The target is a bacterial sugar-binding protein, or possibly one domain of it. The site is a mostly helical surface bordered by loops, mixing aromatic side chains with polar and charged ones.

Target sequence: MDPFGLSPTNPFDVVPYKPSSIPLENHHGILDVWAANNIDGYKSRASHNPTIALTKGQHDATKAVYRDWLKEKTGKPVDWTKVSAREAQQLSERMFDAAKVPQHARDEYYRKFNQYIYSGIYLFRM

The starting design is a 93-residue, three-helix minibinder: MEEVKKDLTKVEFDLLDLIVILNRLLKKLKKKLKKSKDKDEKKEIKKIIKPISKAMKSIEKRAKKFDKAMKEGDYEAMYKLVKKFKKLKKKIQ

The predicted pose of the binder on its target:
């Protein structure tokens, strides 16, 4: 048994999606619903999806931004297939700003997300 | 520099936009190919699918090189990749 396999996750660590009993929450930096609707082969809330670890307070701040963004979309249900990757990334930046995510964590998150898409998902269908 | 990193991230998500669009088109064409009972129609659909698949592979290859260059902090490689992406985007249009 490796006690370092239980090493503490810190806020802003980039980690796979694993809802856990520790006090940190998983934030999908690129919205899970956007990726599920736009990236063929992406599965909502899958255990390998890259996330960023946030405290409850930090994660709540991102949710407030998301609610504001939804209001800007005229209050109708969003057609996620009409939201560009550029727009999704812009929303990610607003949410990261609200949670005060440092730039090095944002860079690592985007790197892991794009690796996941291009290396893990893109070569999926025949 | 941070301005360069922001520009490069924008390029990376522009590449993802292209992949999303091309993959949707590819899926529609593959569905049409499956339903087709006309040998000549199948041949024509395959002719359209091939360059789309090649474009997607080219975009993916550049995105992977781009991600590697960003991880290593190789700003000269990042600049070269931005130039190559602009050429590829123009070619697809």
């Amino acid at each position: 048994m490796d006690p370092f396999g239980l090493s503490p996750t810190n806020p802003f660590d980039v980690v796979p999606y694993k809802p856990s009993s520790i006090p940190l929450e998983n934030h999908h930096g690129i919205l899970d619903v956007w990726a599920a609707n736009n990236i063929d082969g992406y599965k909502s809330r899958a255990s390998h999806n890259p996330t960023i670890a946030l405290t409850k307070g930090q994660h709540d701040a991102t949710k407030a931004v998301y609610r504001d963004w939804l209001k800007e979309k005229t209050g109708k249900p969003v057609d996620w297939t009409k939201v560009s990757a550029r727009e999704a990334q812009q929303l990610s930046e607003r949410m990261f700003d609200a949670a005060k995510v440092p730039q090095h964590a944002r860079d690592e998150y985007y790197r892991k997300f794009n690796q996941y898409i291009y290396s893990g998902i893109y070569l999926f269908r025949m | 520099m941070e301005e360069v990193k922001k520009d490069l991230t924008k390029v990376e998500f522009d590449l993802l936009d292209l992949i999303v669009i091309l993959n949707r088109l590819l899926k529609k064409l593959k569905k049409k190919l499956k339903k087709s009972k006309d040998k000549d129609e199948k041949k024509e659909i395959k002719k359209i699918i091939k360059p789309i698949s090649k474009a997607m592979k080219s975009i993916e290859k550049r995105a992977k090189k781009f991600d590697k260059a960003m991880k290593e902090g190789d700003y000269e490689a990042m600049y070269k990749l931005v130039k190559k992406f602009k050429k590829l985007k123009k070619k697809i249009q």

Its first helix makes most of the contacts, running from the target's Asp107 past Tyr110 and Ala85 to Asn38 and Asp40. Its second helix meets the target's Arg111, Tyr118 and Tyr122. Nothing here is measured: all structures and effects on binding are computed.

Each variant adds substitutions to the best design so far, called the reference. They come in groups, so any explanation of an outcome is an inference.

## Variant 1

Q: Could Glu12→Gln, Ile19→Leu and Tyr75→Leu weaken the interaction with the target?

A: Unlikely; they are predicted to strengthen it. On the first helix, Leu19 keeps isoleucine's contact with the target's Tyr118 and also reaches Phe124, so its shape may suit these rings better. Gln12 still rests on the target's Asn114 but loses the hydrogen bond, and position 75 stays outside the interface. The binder's Asp67 also gains a salt bridge to the target's Arg111. This variant becomes the reference.

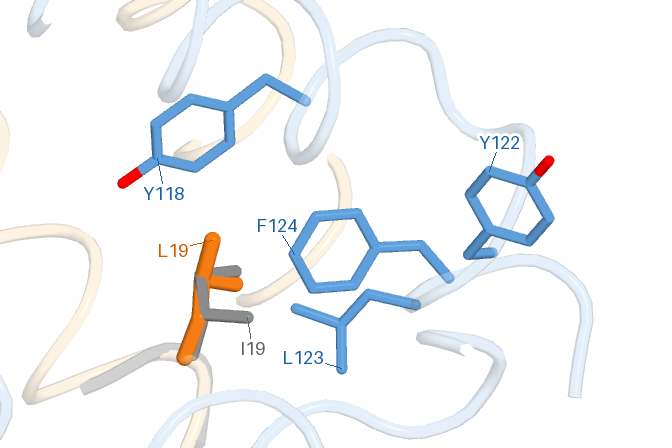
Ile19→Leu beside the target's Tyr118 and Phe124, with the old side chain gray, the new one orange and target residues blue. Only one of the repeated predictions is pictured each time, with dashes for its possible hydrogen bonds; a bond that most other predictions lack is treated as absent in the text.

## Variant 2

Q: Where does the variant with Phe13→Ile, Leu15→Arg, Asn23→His and Lys64→Leu land relative to the reference?

A: Far below it, with no reliable predicted pose. Phe13 nestles among the target's Ile30, Ala85, Gln89, Tyr110 and Phe113, a largely hydrophobic pocket that the smaller isoleucine probably cannot fill. The other replaced residues make little or no contact, so Phe13 is the main suspect.

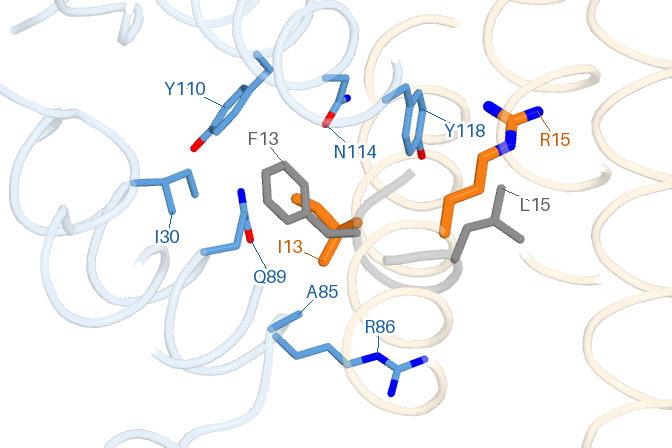
Phe13→Ile and Leu15→Arg with the target's Ile30, Ala85, Tyr110 and Tyr118.

## Variant 3

Q: Evaluate Lys10→Met, Val20→Gln and Met56→Val: better binder, worse binder, or equivalent?

A: A much worse binder, by prediction. Met10 keeps the contact with the target's Arg86, and Gln20 even adds a hydrogen bond to its Asn38. On the second helix, however, Met56 lies against the target's Phe124, whereas the shorter Val56 only grazes Met126. Lost packing may outweigh the polar gain.

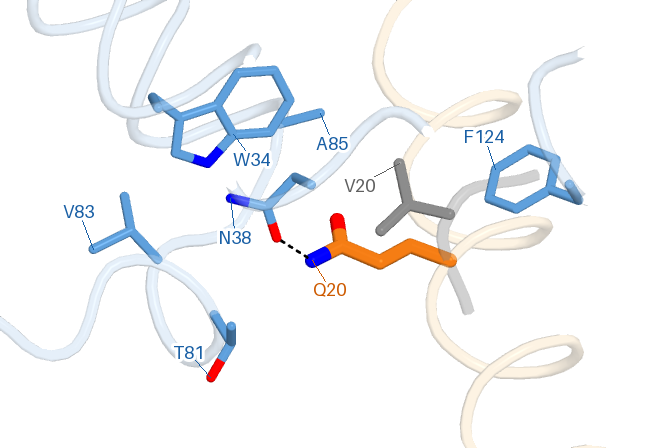
Val20→Gln near the target's Trp34, Asn38 and Phe124.

## Variant 4

Q: Would Gln12→Tyr, Leu16→Asn and Lys71→Tyr leave the binder binding any differently from the reference?

A: Yes, it is expected to bind far more weakly, and no dependable pose emerges. Leu16 sits against the target's Trp34 and Ala85, a nonpolar surface that offers little to asparagine's amide. The tyrosines might also crowd the target's Asn114 and Arg111, which Gln12 and Lys71 respectively touch.

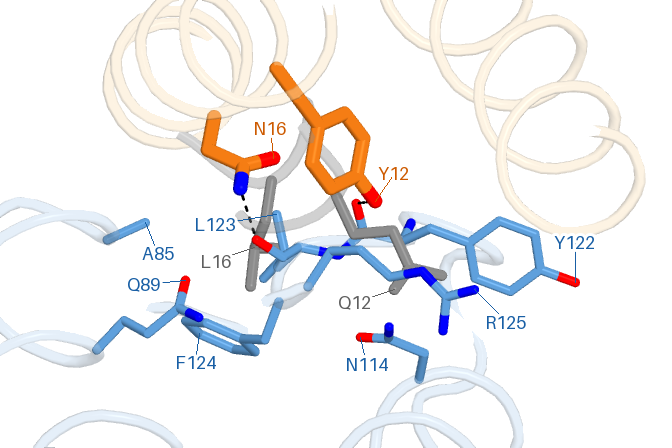
Leu16→Asn and Gln12→Tyr with the target's Ala85, Asn114 and Phe124.

## Variant 5

Q: Does the variant with Lys5→Arg, Asp14→Phe, Leu26→Phe and Lys27→Arg enhance binding?

A: Yes, it is predicted to. Arg5 settles against the target's Asp107, which lysine only brushed, and Arg27 preserves the salt bridge to its Asp40. Phe14 trades a salt bridge with the target's Arg86 for packing against it, while the binder's Asp17 picks up the charge pairing. Phe26 has no steady contact at this stage. The gain may be shared, and all four substitutions enter the reference.

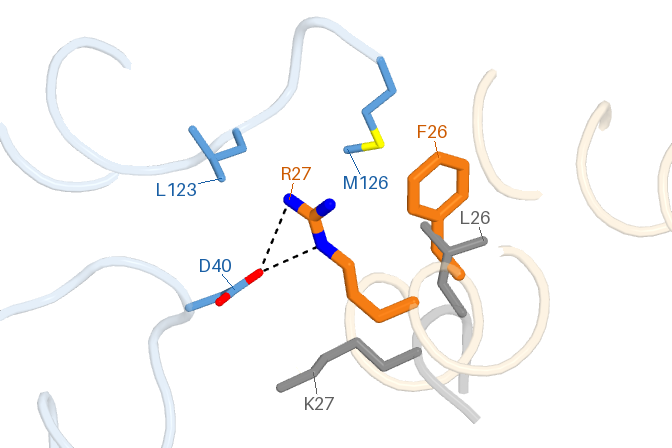
Lys27→Arg and Leu26→Phe beside the target's Asp40, Leu123 and Met126.

## Variant 6

Q: Do Gln12→Leu, Leu15→Phe and Asp17→Gln compromise recognition of the target?

A: Yes, predicted recognition is badly compromised, leaving no trustworthy pose. Asp17 hydrogen-bonds to the backbone of the target's Ala85 and pairs with Arg86, a job the longer, neutral glutamine probably does poorly. Leu12 also removes a polar group beside the target's Asn114, and Phe15 adds bulk where leucine skims Tyr118.

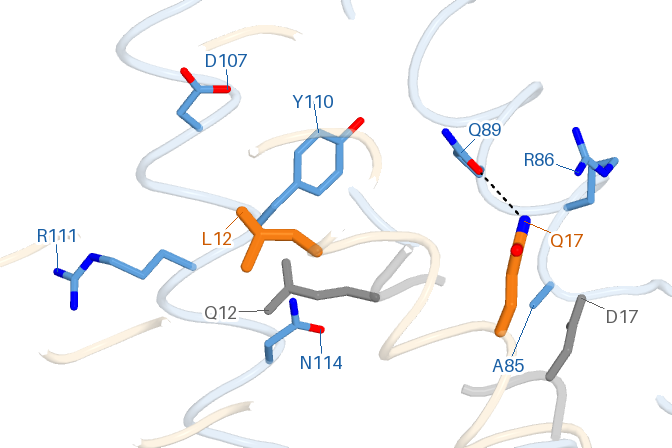
Asp17→Gln and Gln12→Leu with the target's Ala85, Arg86 and Asn114.

## Variant 7

Q: Could Ile49→Met, Ser53→Ile, Glu60→Lys and Asp67→Leu weaken the interaction?

A: Unlikely; modelled binding strengthens. All four lie on the second helix. Leu67 gives up the salt bridge to the target's Arg111 but nestles against Arg111, Asn114, Gln115 and Tyr118. Ile53 reaches the target's Met126, where serine made no contact, and Lys60 hydrogen-bonds to the backbone of its Phe124. Met49 stays clear of the interface. Broader packing plausibly repays the lost charge pair, and this is the new reference.

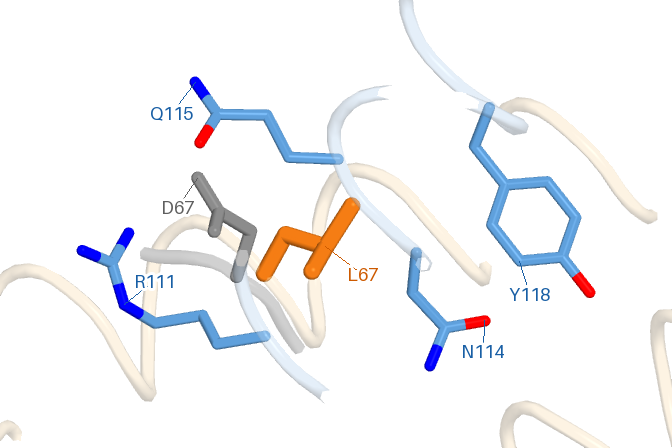
Asp67→Leu among the target's Arg111, Asn114, Gln115 and Tyr118.

## Variant 8

Q: Where does the variant with Phe14→Met, Val20→Lys, Lys57→Leu and Lys64→Met land?

A: On par with the reference in predicted binding, so it is not kept. Lys20 loses valine's contact with the target's Phe124 but hydrogen-bonds to Asn38 and the backbone of Thr81 and Val83. Met14 still touches the target's Arg86, Leu57 shifts from its Met126 to Phe124, and Met64 packs against its Tyr118 and Ser119. Position 20 evidently accepts a polar residue, so polarity there seems unlikely to explain variant 3.

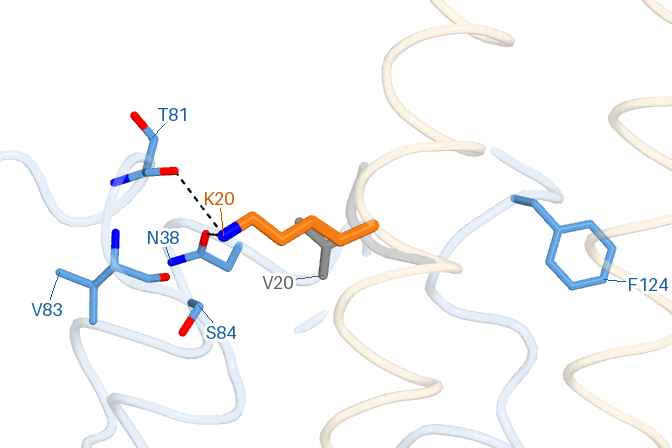
Val20→Lys near the target's Asn38, Thr81, Val83 and Phe124.

## Variant 9

Q: Evaluate Lys6→Arg, Leu16→Glu, Asp17→Asn and Arg24→Lys: better, worse, or equivalent?

A: A far worse predicted binder, with no credible pose. Glu16 would put a charge where leucine meets the target's Trp34, Ala85 and Phe124, and burying charge is costly. Asn17 removes the negative charge beside the target's Arg86. Lys24 may not reproduce arginine's hydrogen bonds to its Asn38 and Thr81, while the change near its Gln103, at position 6, looks mild.

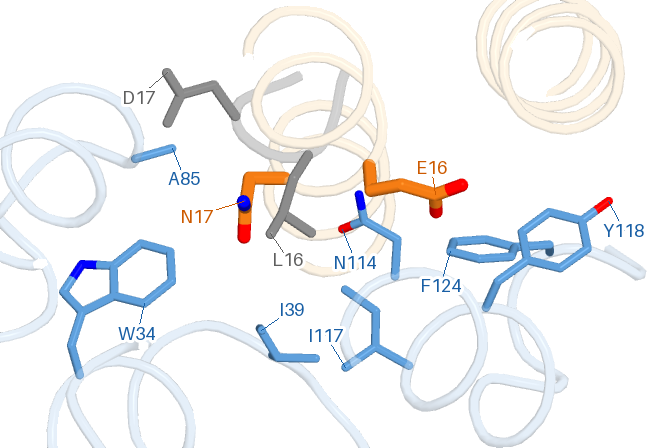
Leu16→Glu and Asp17→Asn with the target's Trp34, Ala85 and Phe124.

## Variant 10

Q: Would Arg5→His, Leu15→Tyr, Leu67→Asp and Lys89→Ala change how the binder binds?

A: Yes, it is predicted to bind more weakly. Asp67 restores the salt bridge to the target's Arg111 but surrenders the packing around Asn114, Gln115 and Tyr118. The other positions keep much the same contacts, or lack of them, which suggests that leucine's shape matters more here than a complementary charge.

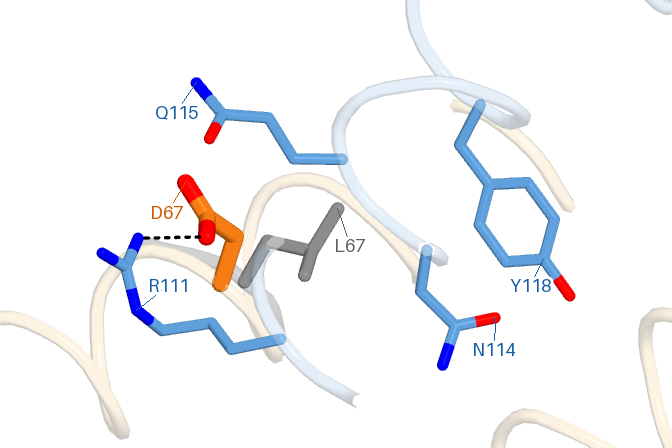
Leu67→Asp among the target's Arg111, Asn114, Gln115 and Tyr118.

## Variant 11

Q: Does the variant with Met1→Ser, Met56→Leu and Leu88→Ile enhance binding?

A: No, it reduces computed binding. Of these positions only 56 touches the target, and leucine scarcely reaches the target's Met126, where methionine packs. A long, unbranched chain may be needed to span the gap. The first helix also loses some contacts, so indirect effects are possible.

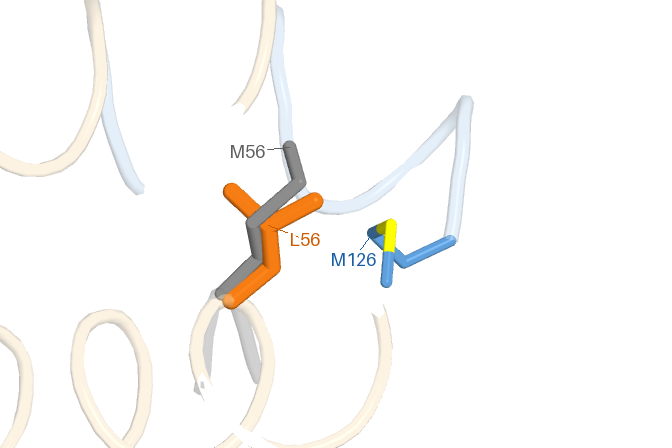
Met56→Leu beside the target's Met126.

## Variant 12

Q: Do Lys6→Glu, Phe13→Arg, Arg27→Met and Met56→Gln compromise recognition?

A: Yes, severely in the prediction, and the binder shifts on the target. Of the target residues around Phe13, Arg13 retains only Gln89, consistent with a pocket that disfavors charge. Met27 loses the salt bridge to the target's Asp40, Glu6 leaves its Gln103, and Gln56 moves from its Met126 to Tyr122.

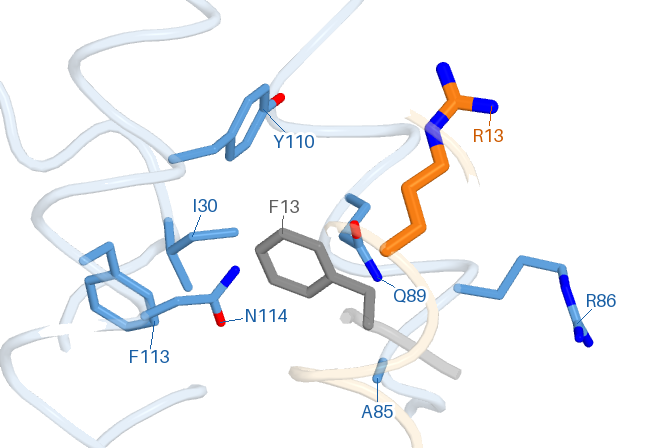
Phe13→Arg with the target's Ile30, Gln89, Tyr110 and Phe113.

## Variant 13

Q: Could Asn23→Ile, Ile53→Val, Met70→Leu and Lys71→Glu weaken the interaction?

A: Unlikely; predicted binding stays similar, and the reference stands. Val53 and Leu70 preserve contacts with the target's Met126 and Arg111, while Ile23 swaps its Phe124 for Ile39. Glu71 adds a salt bridge to the target's Arg111 and a hydrogen bond to Gln115, but losses along the first helix may offset these.

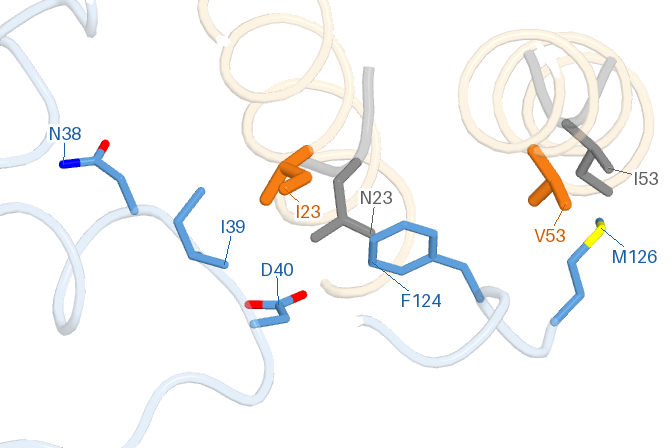
Asn23→Ile and Ile53→Val near the target's Ile39, Phe124 and Met126.

## Variant 14

Q: Where does the variant with Ala55→Tyr, Phe66→Trp and Lys71→Glu land?

A: Below the reference in predicted binding. This time Glu71 only skims the target's Arg111 and Gln115, so its salt bridge is not dependable. Positions 55 and 66 make no steady target contact before or after. Their added bulk might disturb the binder's own helices, but the contacts do not settle the cause.

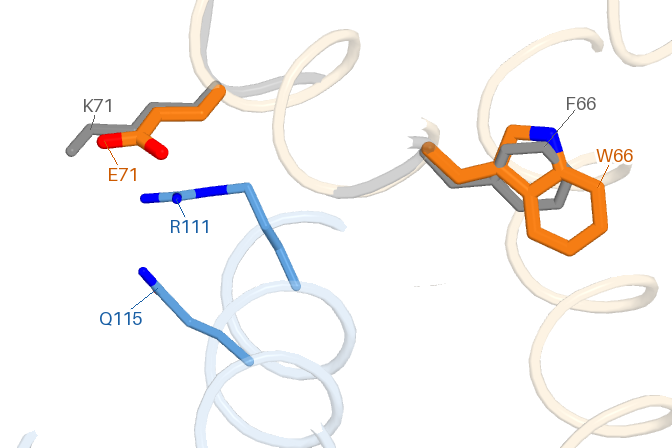
Lys71→Glu and Phe66→Trp with the target's Arg111 and Gln115.

## Variant 15

Q: Evaluate Arg24→Gln, Ile53→Asn, Lys64→Gln and Tyr79→Asp: better, worse, or equivalent?

A: A worse binder, as modelled. Arg24 hydrogen-bonds to the target's Asn38 and the backbone of Thr81, which the shorter glutamine hardly reaches. Asn53 also gives up the nonpolar contact with the target's Met126. Either loss could matter, whereas positions 64 and 79 have little or no contact to lose.

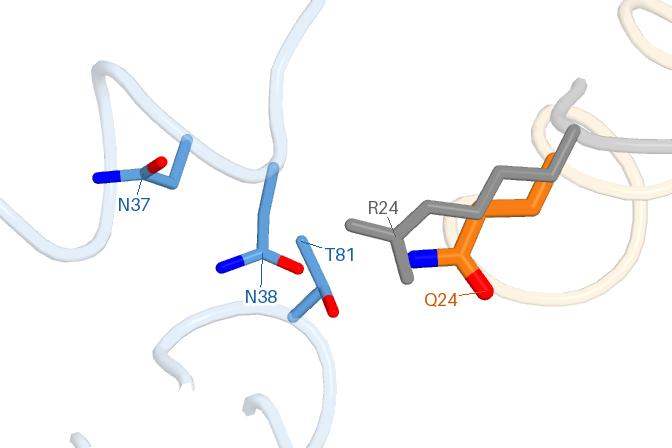
Arg24→Gln near the target's Asn37, Asn38 and Thr81.

## Variant 16

Q: Would Glu2→Ser, Phe13→Asn and Met70→Asp change how the binder binds?

A: Yes, it is expected to bind much more weakly. Small, polar Asn13 touches only the target's Gln89, and the nearby Leu16 of the binder loses its hold on the target's Trp34 and Ala85. Ser2 drops away from the target's Gln103. Asp70 gains a salt bridge to its Arg111, apparently too little to offset the vacated pocket.

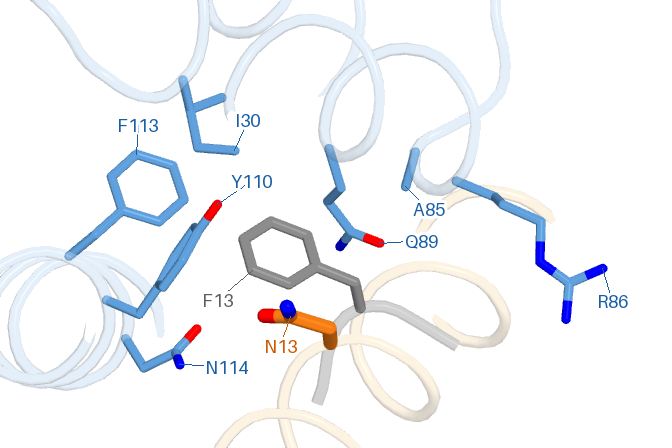
Phe13→Asn with the target's Ile30, Ala85, Gln89, Tyr110 and Phe113.

## Variant 17

Q: Does the variant with Glu2→Asp, Met56→Gln, Leu67→Glu and Met70→His enhance binding?

A: No, predicted binding falls. Glu67 pairs with the target's Arg111 but loses Asn114 and Tyr118, echoing the trade made by aspartate. Asp2 leaves the target's Gln103 and sits near Asp107, where like charges may repel. Gln56 shifts from the target's Met126 to Phe124, and His70 keeps its Arg111 contact while adding Asp107.

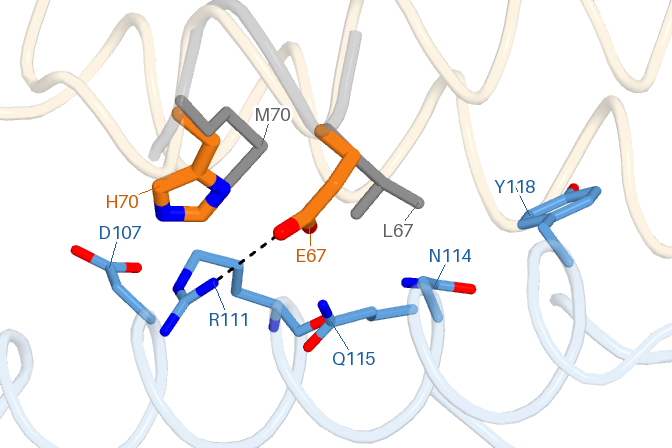
Leu67→Glu and Met70→His with the target's Asp107, Arg111 and Tyr118.

## Variant 18

Q: Do Glu2→Arg, Leu16→Lys and Asn23→Asp compromise recognition?

A: Yes, predicted recognition falls sharply, and the pose is uncertain. Lys16 would bring a charge to the target's Trp34 and Phe124, probably as unwelcome as glutamate's. Asp23 adds another where asparagine touches that Phe124, and Arg2 reverses the charge beside the target's Gln103.

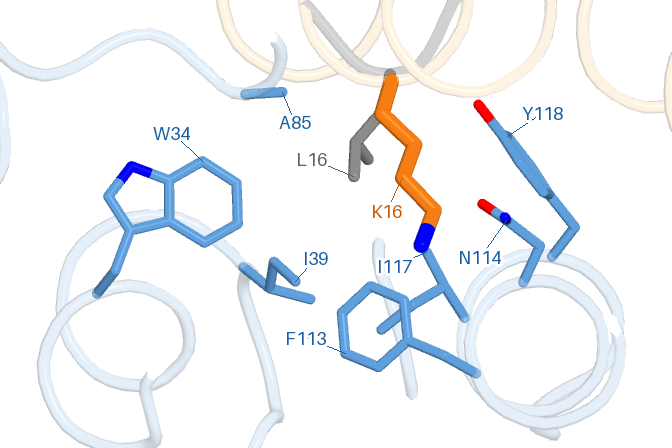
Leu16→Lys, overlaid on the reference pose, with the target's Trp34, Ile39, Ala85 and Tyr118.

## What the target wants

The best design is variant 7, which also carries the substitutions of variants 1 and 5. It has a confidently modelled interface and is predicted to bind far better than the start.

Final sequence: MEEVRKDLTKVQFFLLDLLVILNRLFRKLKKKLKKSKDKDEKKEIKKIMKPIIKAMKSIKKRAKKFLKAMKEGDLEAMYKLVKKFKKLKKKIQ

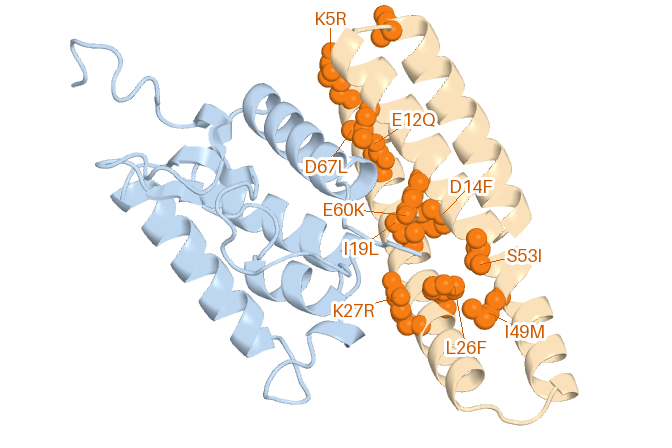
The final complex, with the target pale blue, the binder pale orange and side chains that differ from the start as orange spheres.

Although no substitution is tested alone, the predictions favor a hydrophobic center on the binder's first helix. Phe13 fills the pocket around the target's Tyr110 and Phe113, Leu16 covers its Trp34 and Ala85, and Leu19 meets its Tyr118 and Phe124. Around them, the favored polar residues are Asp17 at the target's Ala85 and Arg86, Arg24 at its Asn38 and Thr81, and a positive residue at position 27 facing its Asp40.

On the second helix, the predictions favor Leu67 against the target's Tyr118 and its neighbors, with Met56 and a nonpolar residue at position 53 against its Met126. Binder positions 14, 20, 23 and 70 appear more forgiving.

They disfavor smaller or charged residues at binder position 13, polar or charged ones at 16, and shorter ones at 24 or 56. Above all, they give no support to trading broad packing for an extra salt bridge or hydrogen bond.